Biochemist: The target is an endonuclease, or possibly one domain of it: MPWMQFKPSPVPYVIQHKYKPDFKVSTLQPCGSTKNLLVEVKGYFQEASEASKYIWVREALPPDTELVFIFERPNTACHWLSKRKDGTKQSMAEWAERNGFRWFTLETFKESFPNE

The starting binder is an antibody Fv: VH: EVKLHQSGAELVNPGASVKISCKAPGYSFSRAKMEWVKQRPGHGLEWIGEITNVNVYINYNEKFKDKATFTADTSSNTAYMQLSSLTSDDSAVYYCAKGLFGYWGQGTTVTVSS VL: DIELTQSPSSMYASLGERVTITCKASQDIYDNVNWFQQKPGKSPKTLIYHDKNLYDGVPSRFSGSGSGQDYSLIISSLEFEDMGIYYCLQGASDELTFGGGTKLELK

The predicted pose of the binder on its target:
Amino acid sequence: MPWMQFKPSPVPYVIQHKYKPDFKVSTLQPCGSTKNLLVEVKGYFQEASEASKYIWVREALPPDTELVFIFERPNTACHWLSKRKDGTKQSMAEWAERNGFRWFTLETFKESFPNE
Amino acid sequence: EVKLHQSGAELVNPGASVKISCKAPGYSFSRAKMEWVKQRPGHGLEWIGEITNVNVYINYNEKFKDKATFTADTSSNTAYMQLSSLTSDDSAVYYCAKGLFGYWGQGTTVTVSS
Amino acid sequence: DIELTQSPSSMYASLGERVTITCKASQDIYDNVNWFQQKPGKSPKTLIYHDKNLYDGVPSRFSGSGSGQDYSLIISSLEFEDMGIYYCLQGASDELTFGGGTKLELK
């Protein structure tokens, strides 16, 4: 019965994926809402699919939540990328900036959020 | 759900400029990257370039760096591409995309009159 | 910049047939390949990102394979709805490039 009732309107479905950050920082705003900062500490990504995971995580975040990175060595080359015309590879910090992520070292993070 | 809504079709004279908008509501605090793509009939897809929505990083395909100018307005969640000095080669459908090209705008047709 | 050579430029295939579309890069791209389908009059639709990751809602008959410079999109059993134009894209460098496209038509 190929035309049976089971085909009403198409129903979108979502396979739920969970992301657990290393840290969460929450700030109460003057309007009473909460702003959330999800913090991921990384030295490098193992492969392209790990980098894309963080882009997808950001796409799924609510508007009051931001994902940021703390890089142990921000100048580390992204080994999963090709060389640029000047013969260098994009660094972890450059990758973050190109993809719209704020990034810190541990020291600059402490300076930006001194009461954590 | 992310929906990218582009401005409407344009019919323009050679030598003029056009500004295409791409609105993506729902990503305040997101600094997500927007991609721009050109499609001419019979020429497939060409990457024009990318911008972060806070104008922190802009990267043009070398072929288009004297043709296209990207801006973004985070308060309205809208990205813009201006095309200058239009010629018949600029007649195409232009797309915005984001999220590793997972979300595409509906396209904006630009027709440069001969 | 990195050139992508996509093959074939067009092809005919039968329902149920296994279809393979190839994308060859001019240098290593480290699995940074996306695959797209475009139907007439529609925006492109992402099928696969970063070589092997199926985008949500894409049928499992689609898969990606390859490494280094050589990548393929595979349709394990062609269905009528799979007609359209397929593109690869490399994201391994600062300047992204598309393959030339493959038009897939039913016999």
């Amino acid at each position: 019965m190929p035309w049976m009732q089971f085909k009403p309107s198409p129903v979108p479905y979502v396979i739920q994926h969970k992301y657990k950050p290393d840290f969460k920082v929450s700030t109460l705003q003057p309007c009473g809402s909460t702003k959330n900062l999800l913090v991921e500490v990384k030295g490098y990504f193992q492969e392209a699919s790990e980098a894309s995971k963080y882009i997808w995580v950001r796409e799924a975040l609510p508007p009051d939540t931001e994902l940021v990175f703390i890089f142990e060595r921000p100048n580390t080359a992204c080994h999963w990328l090709s060389k640029r015309k000047d013969g260098t590879k994009q660094s972890m910090a450059e990758w973050a900036e190109r993809n719209g992520f704020r990034w810190f070292t541990l020291e600059t993070f402490k300076e930006s959020f001194p009461n954590e | 759900e992310v929906k990218l809504h582009q401005s409407g079709a344009e019919l323009v004279n050679p030598g003029a400029s056009v500004k295409i908008s791409c609105k993506a509501p729902g990503y305040s605090f997101s600094r997500a990257k927007m991609e721009w793509v050109k499609q001419r009939p019979g020429h497939g897809l060409e990457w024009i370039g990318e911008i972060t929505n806070v104008n922190v990083y802009i990267n043009y395909n070398e072929k288009f760096k004297d043709k296209a100018t990207f801006t973004a307005d985070t308060s309205s969640n809208t990205a813009y591409m201006q095309l200058s000095s239009l010629t018949s080669d600029d007649s195409a459908v232009y797309y915005c995309a984001k999220g590793l090209f997972g979300y595409w705008g509906q396209g904006t047709t630009v027709t440069v009159s001969s | 910049d990195i050139e992508l050579t996509q093959s074939p430029s067009s092809m005919y295939a039968s329902l149920g047939e296994r279809v393979t579309i190839t994308c060859k890069a001019s240098q290593d791209i480290y699995d940074n390949v996306n695959w797209f389908q475009q139907k007439p009059g529609k925006s492109p639709k992402t099928l696969i990102y970063h070589d092997k990751n199926l985008y949500d809602g894409v049928p499992s008959r689609f898969s990606g394979s390859g490494s280094g410079q050589d990548y393929s999109l595979i349709i394990s059993s062609l269905e009528f709805e799979d007609m359209g134009i397929y593109y690869c894209l490399q994201g391994a460098s600062d300047e992204l490039t598309f393959g030339g496209g493959t038009k897939l038509e039913l016999k």

How does it sit?

Structural biologist: Every structure here is modeled, and every verdict on binding is a prediction drawn from the modeled interface. Numbering is sequential along each chain. Binder residues carry VH or VL, and unlabelled residues are the target's.

VH Leu100 rests on a target helix at Ser52, Ile55 and Trp56, with VL Tyr49 and VL Tyr55 also against Trp56. VL Tyr30 lies along a loop at Trp80, Leu81 and Ser82. Salt bridges join VH Arg31 to Glu66, VH Glu50 to Arg98, VH Lys98 to Glu59 and VL Glu95 to Lys85.

Biochemist: What happens with VH Lys98Asn, VL Asp28Phe and VL His50Leu?

Structural biologist: Computed binding is about level, so the starting design remains the baseline. VH Asn98 gives up the salt bridge to Glu59, while VL Leu50 adds Ser49 to the histidine's contact with Ala48. VL Phe28 keeps the hydrogen bond to Ser82, which uses the binder's backbone. Gains and losses may cancel.

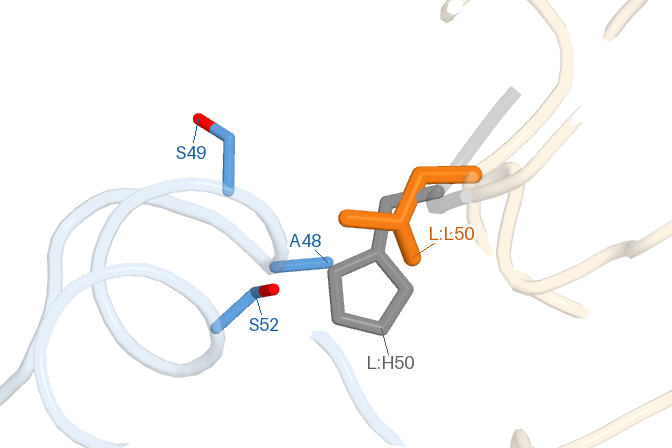
VL His50Leu beside target Ala48, Ser49 and Ser52, with the old side chain gray, the new one orange and target residues blue. Throughout, dashed lines are the polar contacts of just the one model drawn; only those that persist from model to model count as bonds in the text.

Biochemist: And VH Thr52Val with VL Ala92Ser and VL Ser93Gly?

Structural biologist: That step comes out ahead in the prediction and becomes the baseline. VH Val52 settles against Gly100, which threonine only grazed. VL Ser92 keeps the backbone pairing with Ser82 and adds hydrogen bonds to its backbone and side chain, plausibly through the new hydroxyl. VL Gly93 retains a backbone bond to Arg98, and VL Asp94 gains one. No mutation can be credited alone.

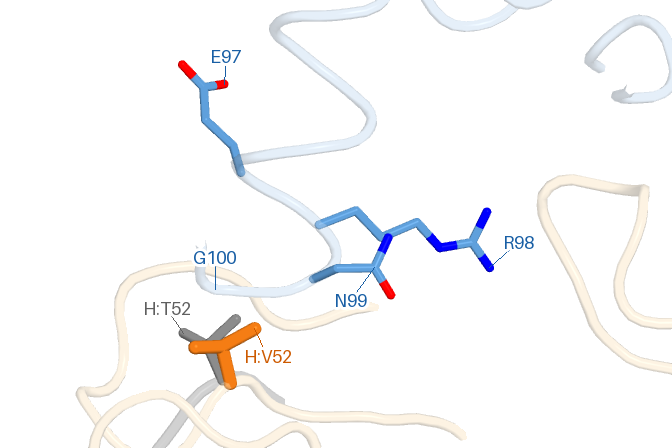
VH Thr52Val near target Glu97, Arg98, Asn99 and Gly100.

Biochemist: What about VH Leu100His and VL Tyr30Lys?

Structural biologist: Computed binding goes down, and neither is kept. VH His100 still meets Ile55 and Trp56 and now hydrogen-bonds to Ser52. VL Lys30 bonds to the backbone of His79 and Leu81 but loses the tyrosine's contact with Ser82 and its bond to Lys89. Polar replacements may suit these largely hydrophobic patches less well.

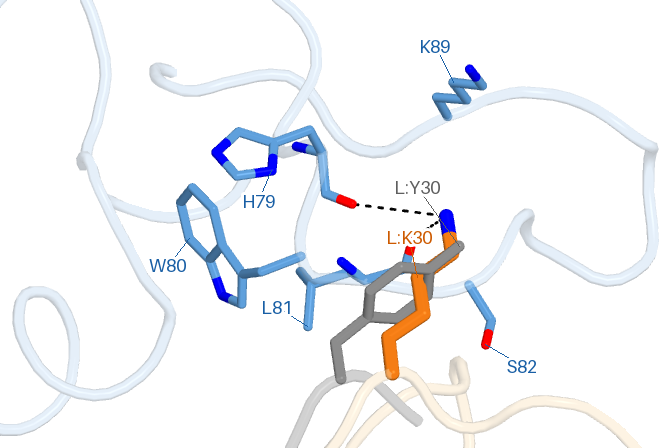
VL Tyr30Lys with target His79, Trp80, Leu81, Ser82 and Lys89.

Biochemist: How do VH Ser28Trp, VH Lys33Gln, VL Ile29Val and VL Glu95Ala fare?

Structural biologist: They score far below the baseline and are dropped. VH Trp28 gains packing against Glu59, and VH Gln33 keeps the bond to Asn99 while removing a positive charge near Arg98. VL Val29 only skims the target, and VL position 95 has no stable contact in either design. VH Arg31 leaves Gly100, but the contacts don't explain so large a fall.

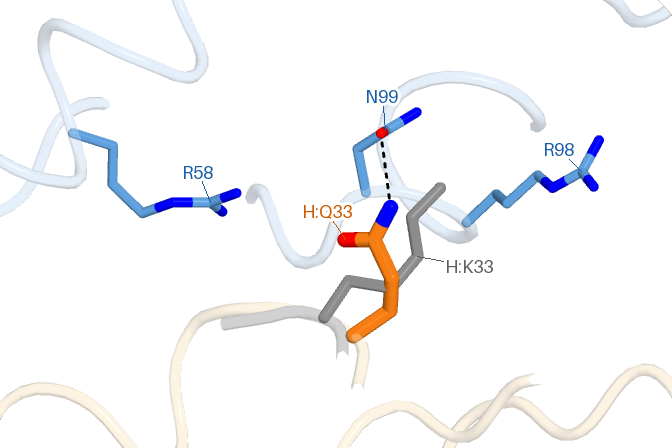
VH Lys33Gln near target Arg58, Arg98 and Asn99.

Biochemist: Take VH Ala32Asp, VH Lys33Gln, VL Tyr30Phe and VL His50Gln.

Structural biologist: The variant falls far behind in the prediction and is discarded. It has no reliable pose, so I can only reason from the baseline. VL Phe30 lacks the hydroxyl that could bond to Lys89, VL His50 had a hydrogen bond to Ser52, and VH Asp32 would put an acid near Glu59.

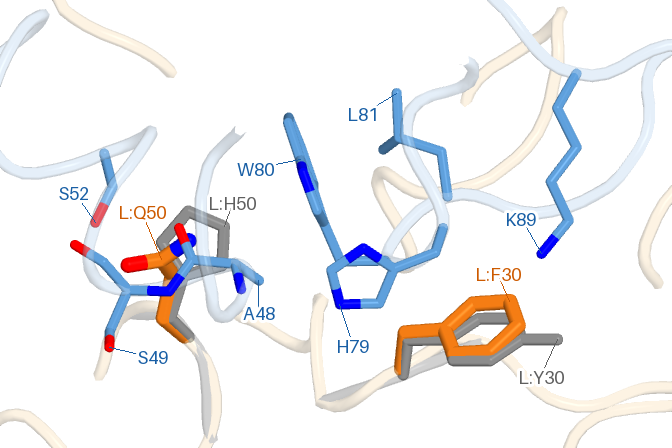
VL Tyr30Phe and VL His50Gln laid onto the earlier pose, near target Ala48, Ser52, Trp80 and Lys89.

Biochemist: And VH Arg31Glu, VH Gly99Asn, VL Asp28Thr and VL Gly93Asn?

Structural biologist: Computed binding drops sharply, so the baseline holds. VH Glu31 turns a salt bridge with Glu66 into a meeting of like charges and loses packing on Gly100 and Arg102. That reversal is a likely cost. VH Asn99 gains contact with Trp56 and Glu59, and both VL replacements keep their backbone bonds, but this doesn't rescue the set.

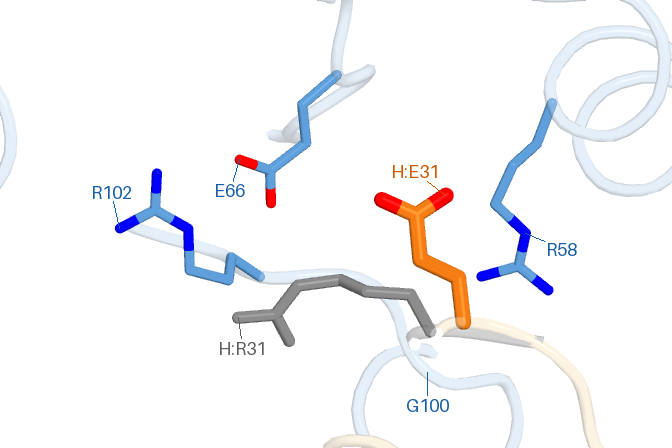
VH Arg31Glu among target Arg58, Glu66, Gly100 and Arg102.

Biochemist: What do VH Gly99Ala and VL Asp94Gln do?

Structural biologist: The pair scores above the baseline and replaces it. VH Ala99 nestles against Trp56 and Glu59, which glycine scarcely reached, suggesting that a methyl group fills a small gap. VL Gln94 keeps the backbone bond to Arg98 but loses contact with Arg84. The alanine is the more obvious explanation, though it isn't isolated.

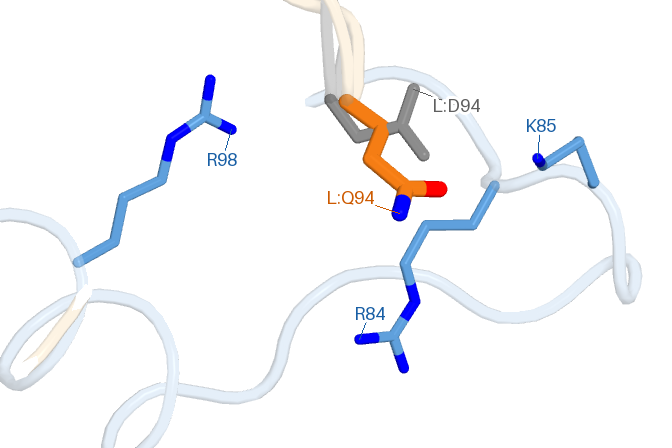
VL Asp94Gln near target Arg84, Lys85 and Arg98.

Biochemist: How about VH Glu50Arg, VH Ala99Val and VL Ser92Asp?

Structural biologist: This step lands far behind in the prediction, and nothing carries forward. The binder shifts. VH Arg50 loses the salt bridge to Arg98, VH Val99 has no lasting contact, and VL Asp92 bonds to Ser52 instead of Ser82. Facing Arg98 with another arginine probably hurts, and branched valine may not fit where alanine did.

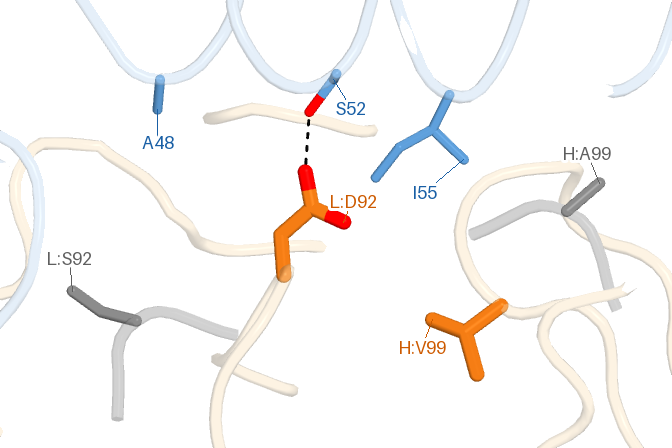
VL Ser92Asp and VH Ala99Val, with the old binder laid onto the new pose, near target Ala48, Ser52 and Ile55.

Biochemist: And VH Tyr27Phe, VH Ser28Glu, VH Lys33Glu and VL Tyr55Phe?

Structural biologist: Computed binding goes far down, and they are set aside. No trustworthy pose emerges. In the baseline, VH Tyr27 rests on Pro63, VL Tyr55 on Trp56, and VH Lys33 bonds to Asn99. Both rings lose a hydroxyl, and the new acids could be repelled by Glu59 or its surroundings, but the cause is unresolved.

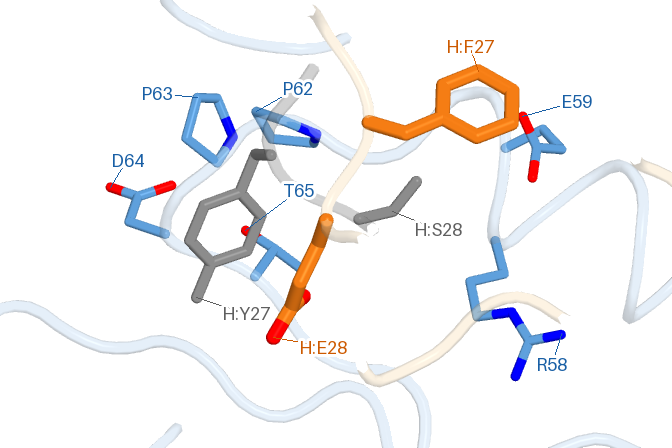
VH Tyr27Phe and VH Ser28Glu laid onto the earlier pose, near target Arg58, Glu59, Pro63 and Asp64.

Biochemist: What comes of VH Ala99Trp with VL Tyr30Ser?

Structural biologist: They score well below the baseline, which stays. Despite its size, VH Trp99 holds no stable contact, and VH Phe101 moves against Ile55 and Trp56, hinting at a rearranged loop. VL Ser30 keeps only Trp80, losing Leu81, Ser82 and Lys89. One side chain may be too large and the other too small.

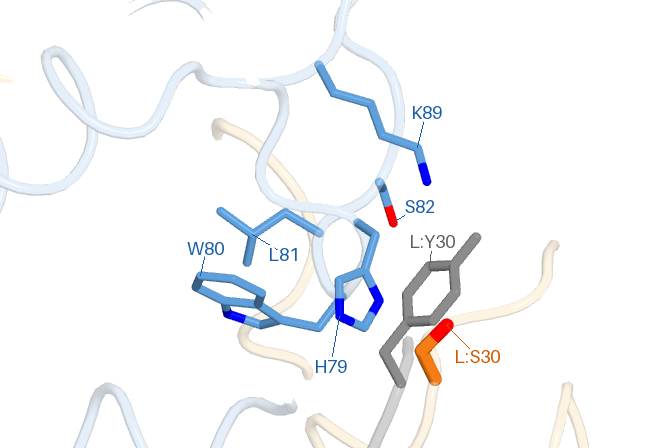
VL Tyr30Ser with target His79, Trp80, Leu81, Ser82 and Lys89.

Biochemist: Consider VH Ala99His, VH Gly102Ala, VL Tyr30Ala and VL Ser92Gln.

Structural biologist: The prediction puts that set far behind, so it is not kept. Its placement is too uncertain to read contacts. The mutations add bulk at two positions beside Trp56, remove the ring lying on Trp80 and Leu81, and lengthen the residue bonded to Ser82. Any of these could matter.

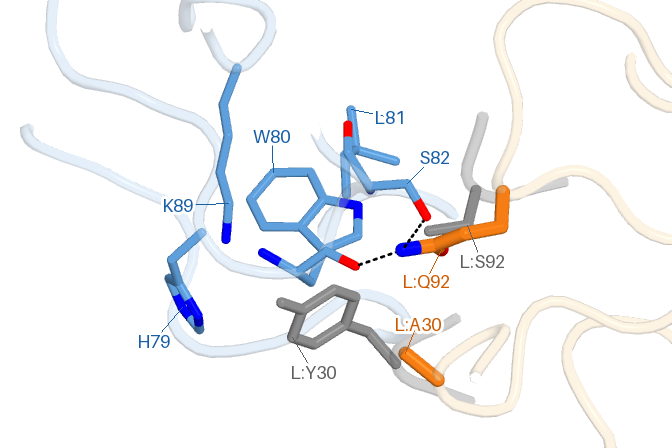
VL Ser92Gln and VL Tyr30Ala near target Trp80, Leu81, Ser82 and Lys89.

Biochemist: And VH Arg31Trp, VH Tyr57Trp, VH Leu100Trp and VL Gln27His?

Structural biologist: Computed binding falls steeply, leaving the baseline unchanged. There is no dependable pose. The tryptophans replace residues already in contact: VH Arg31 with Arg102, VH Tyr57 with Glu97 and Arg98, and VH Leu100 with the Trp56 helix. Crowding is a reasonable guess. VL Gln27 was only at the fringe, near Ser82.

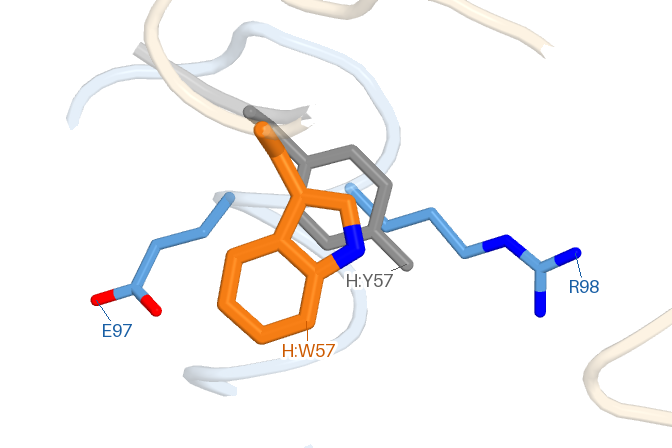
VH Tyr57Trp laid onto the earlier pose, beside target Glu97 and Arg98.

Biochemist: What of VH Tyr57Phe, VL Tyr49Lys, VL Ser92Gly and VL Gly93Ser?

Structural biologist: They come out far behind in the prediction and are dropped, again without a credible pose. VL Lys49 removes an aromatic partner of Trp56, and VL Gly92 has no hydroxyl for Ser82. VH Phe57 keeps a ring, and VL Ser93 restores the starting residue, so I suspect those less.

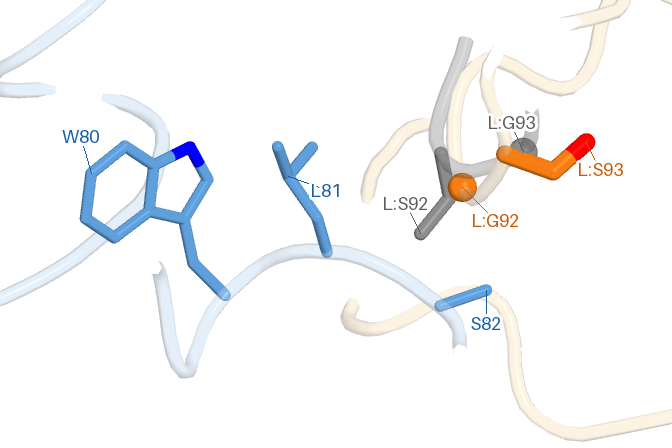
VL Ser92Gly and VL Gly93Ser laid onto the earlier pose, near target Trp80, Leu81 and Ser82.

Biochemist: How do VL Asn53Asp, VL Gly91Thr, VL Gln94Glu and VL Leu96Tyr compare?

Structural biologist: Computed binding goes up, making this the baseline. VL Tyr96 lies against Arg98, which leucine hardly reached, and aromatic rings generally pair well with arginine. VL Glu94 regains contact with Arg84, a suitable neighbor for an acid, and keeps its backbone bond to Arg98, though VL Gly93 loses its own. VL Asp53 and VL Thr91 only brush Ser49 and Leu81, respectively. The gain belongs to the set.

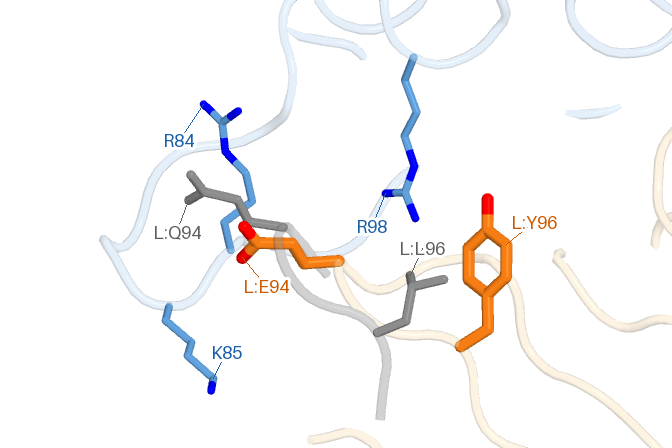
VL Gln94Glu and VL Leu96Tyr with target Arg84, Lys85 and Arg98.

Biochemist: And VH Ser28Asn with VH Ala32Ser?

Structural biologist: They score about even with the baseline and are not adopted. VH Asn28 adds a hydrogen bond to the backbone of Arg58, VH Ser32 stays marginal, and VH Arg31 loses Gly100. An exposed bond may gain little over bonding to water.

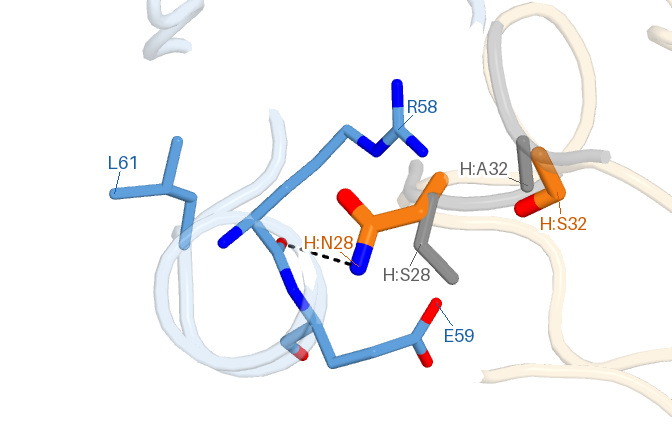
VH Ser28Asn and VH Ala32Ser near target Arg58, Glu59 and Leu61.

Biochemist: What about VH Met34Ile, VH Asn53Ala and VL Asp31Asn?

Structural biologist: Computed binding hardly moves, so the baseline stands. None of these positions holds the target steadily, before or after. Nearby, VH Asn55 gains a bond to the backbone of Glu97 while VH Val52 leaves Gly100.

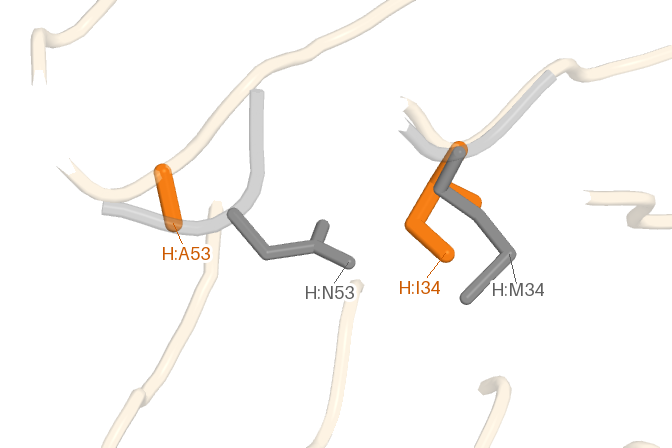
VH Met34Ile and VH Asn53Ala, with no target residue close enough to draw.

Biochemist: And VH Ser28Asn and VH Ala32Ser together with VL Val33Leu?

Structural biologist: The prediction is roughly a tie, and the baseline is retained. VH Asn28 again bonds to the backbone of Arg58, and VH Ser32 remains peripheral. VL Leu33, like the valine, makes no stable contact and seems to add nothing.

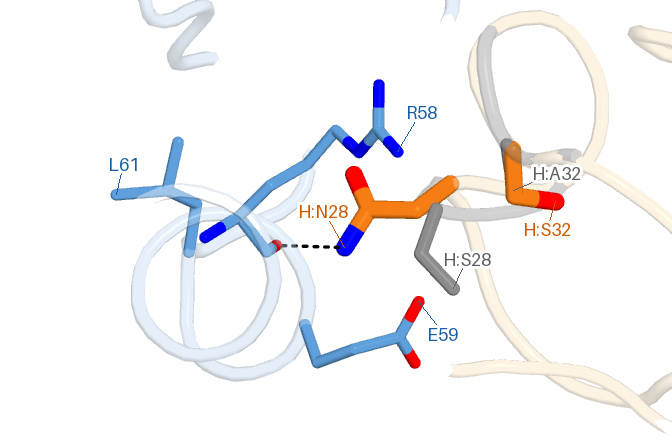
VH Ser28Asn and VH Ala32Ser beside target Arg58, Glu59 and Leu61.

Biochemist: Which design is best overall?

Structural biologist: It is this one: VH: EVKLHQSGAELVNPGASVKISCKAPGYSFSRAKMEWVKQRPGHGLEWIGEIVNVNVYINYNEKFKDKATFTADTSSNTAYMQLSSLTSDDSAVYYCAKALFGYWGQGTTVTVSS VL: DIELTQSPSSMYASLGERVTITCKASQDIYDNVNWFQQKPGKSPKTLIYHDKDLYDGVPSRFSGSGSGQDYSLIISSLEFEDMGIYYCLQTSGEEYTFGGGTKLELK

It carries VH Thr52Val and VH Gly99Ala, plus VL Asn53Asp, VL Gly91Thr, VL Ala92Ser, VL Ser93Gly, VL Asp94Glu and VL Leu96Tyr. Its computed binding is far above the start's, with a confidently modeled interface.

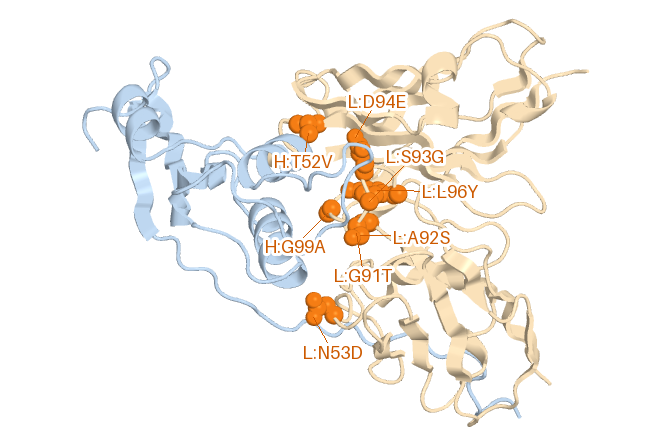
The final complex, target pale blue and binder pale orange, with side chains that differ from the start as orange spheres.

Biochemist: So what does this target want from a binder?

Structural biologist: Every step combines mutations, so preferences at single positions are inferences. At the Trp56 helix, the predictions favor hydrophobic VH Leu100, tyrosines at VL 49 and VL 55, and a small alanine at VH 99. Along the loop from Trp80 to Ser82, they favor the ring and hydroxyl of VL Tyr30 and the short hydrogen-bonding side chain of VL Ser92.

Around Arg98, they favor acidic VH Glu50 and aromatic VH Tyr57 and VL Tyr96, with VH Val52 on nearby Gly100 and VL Glu94 beside Arg84. VH Arg31 supplies a positive partner for Glu66, and VH Lys33 is best kept, since every variant replacing it falls far behind.

The predictions argue against reversing the charge at VH 31 or VH 50, going beyond alanine's size at VH 99, replacing VL Tyr30, and loading occupied sites with tryptophan.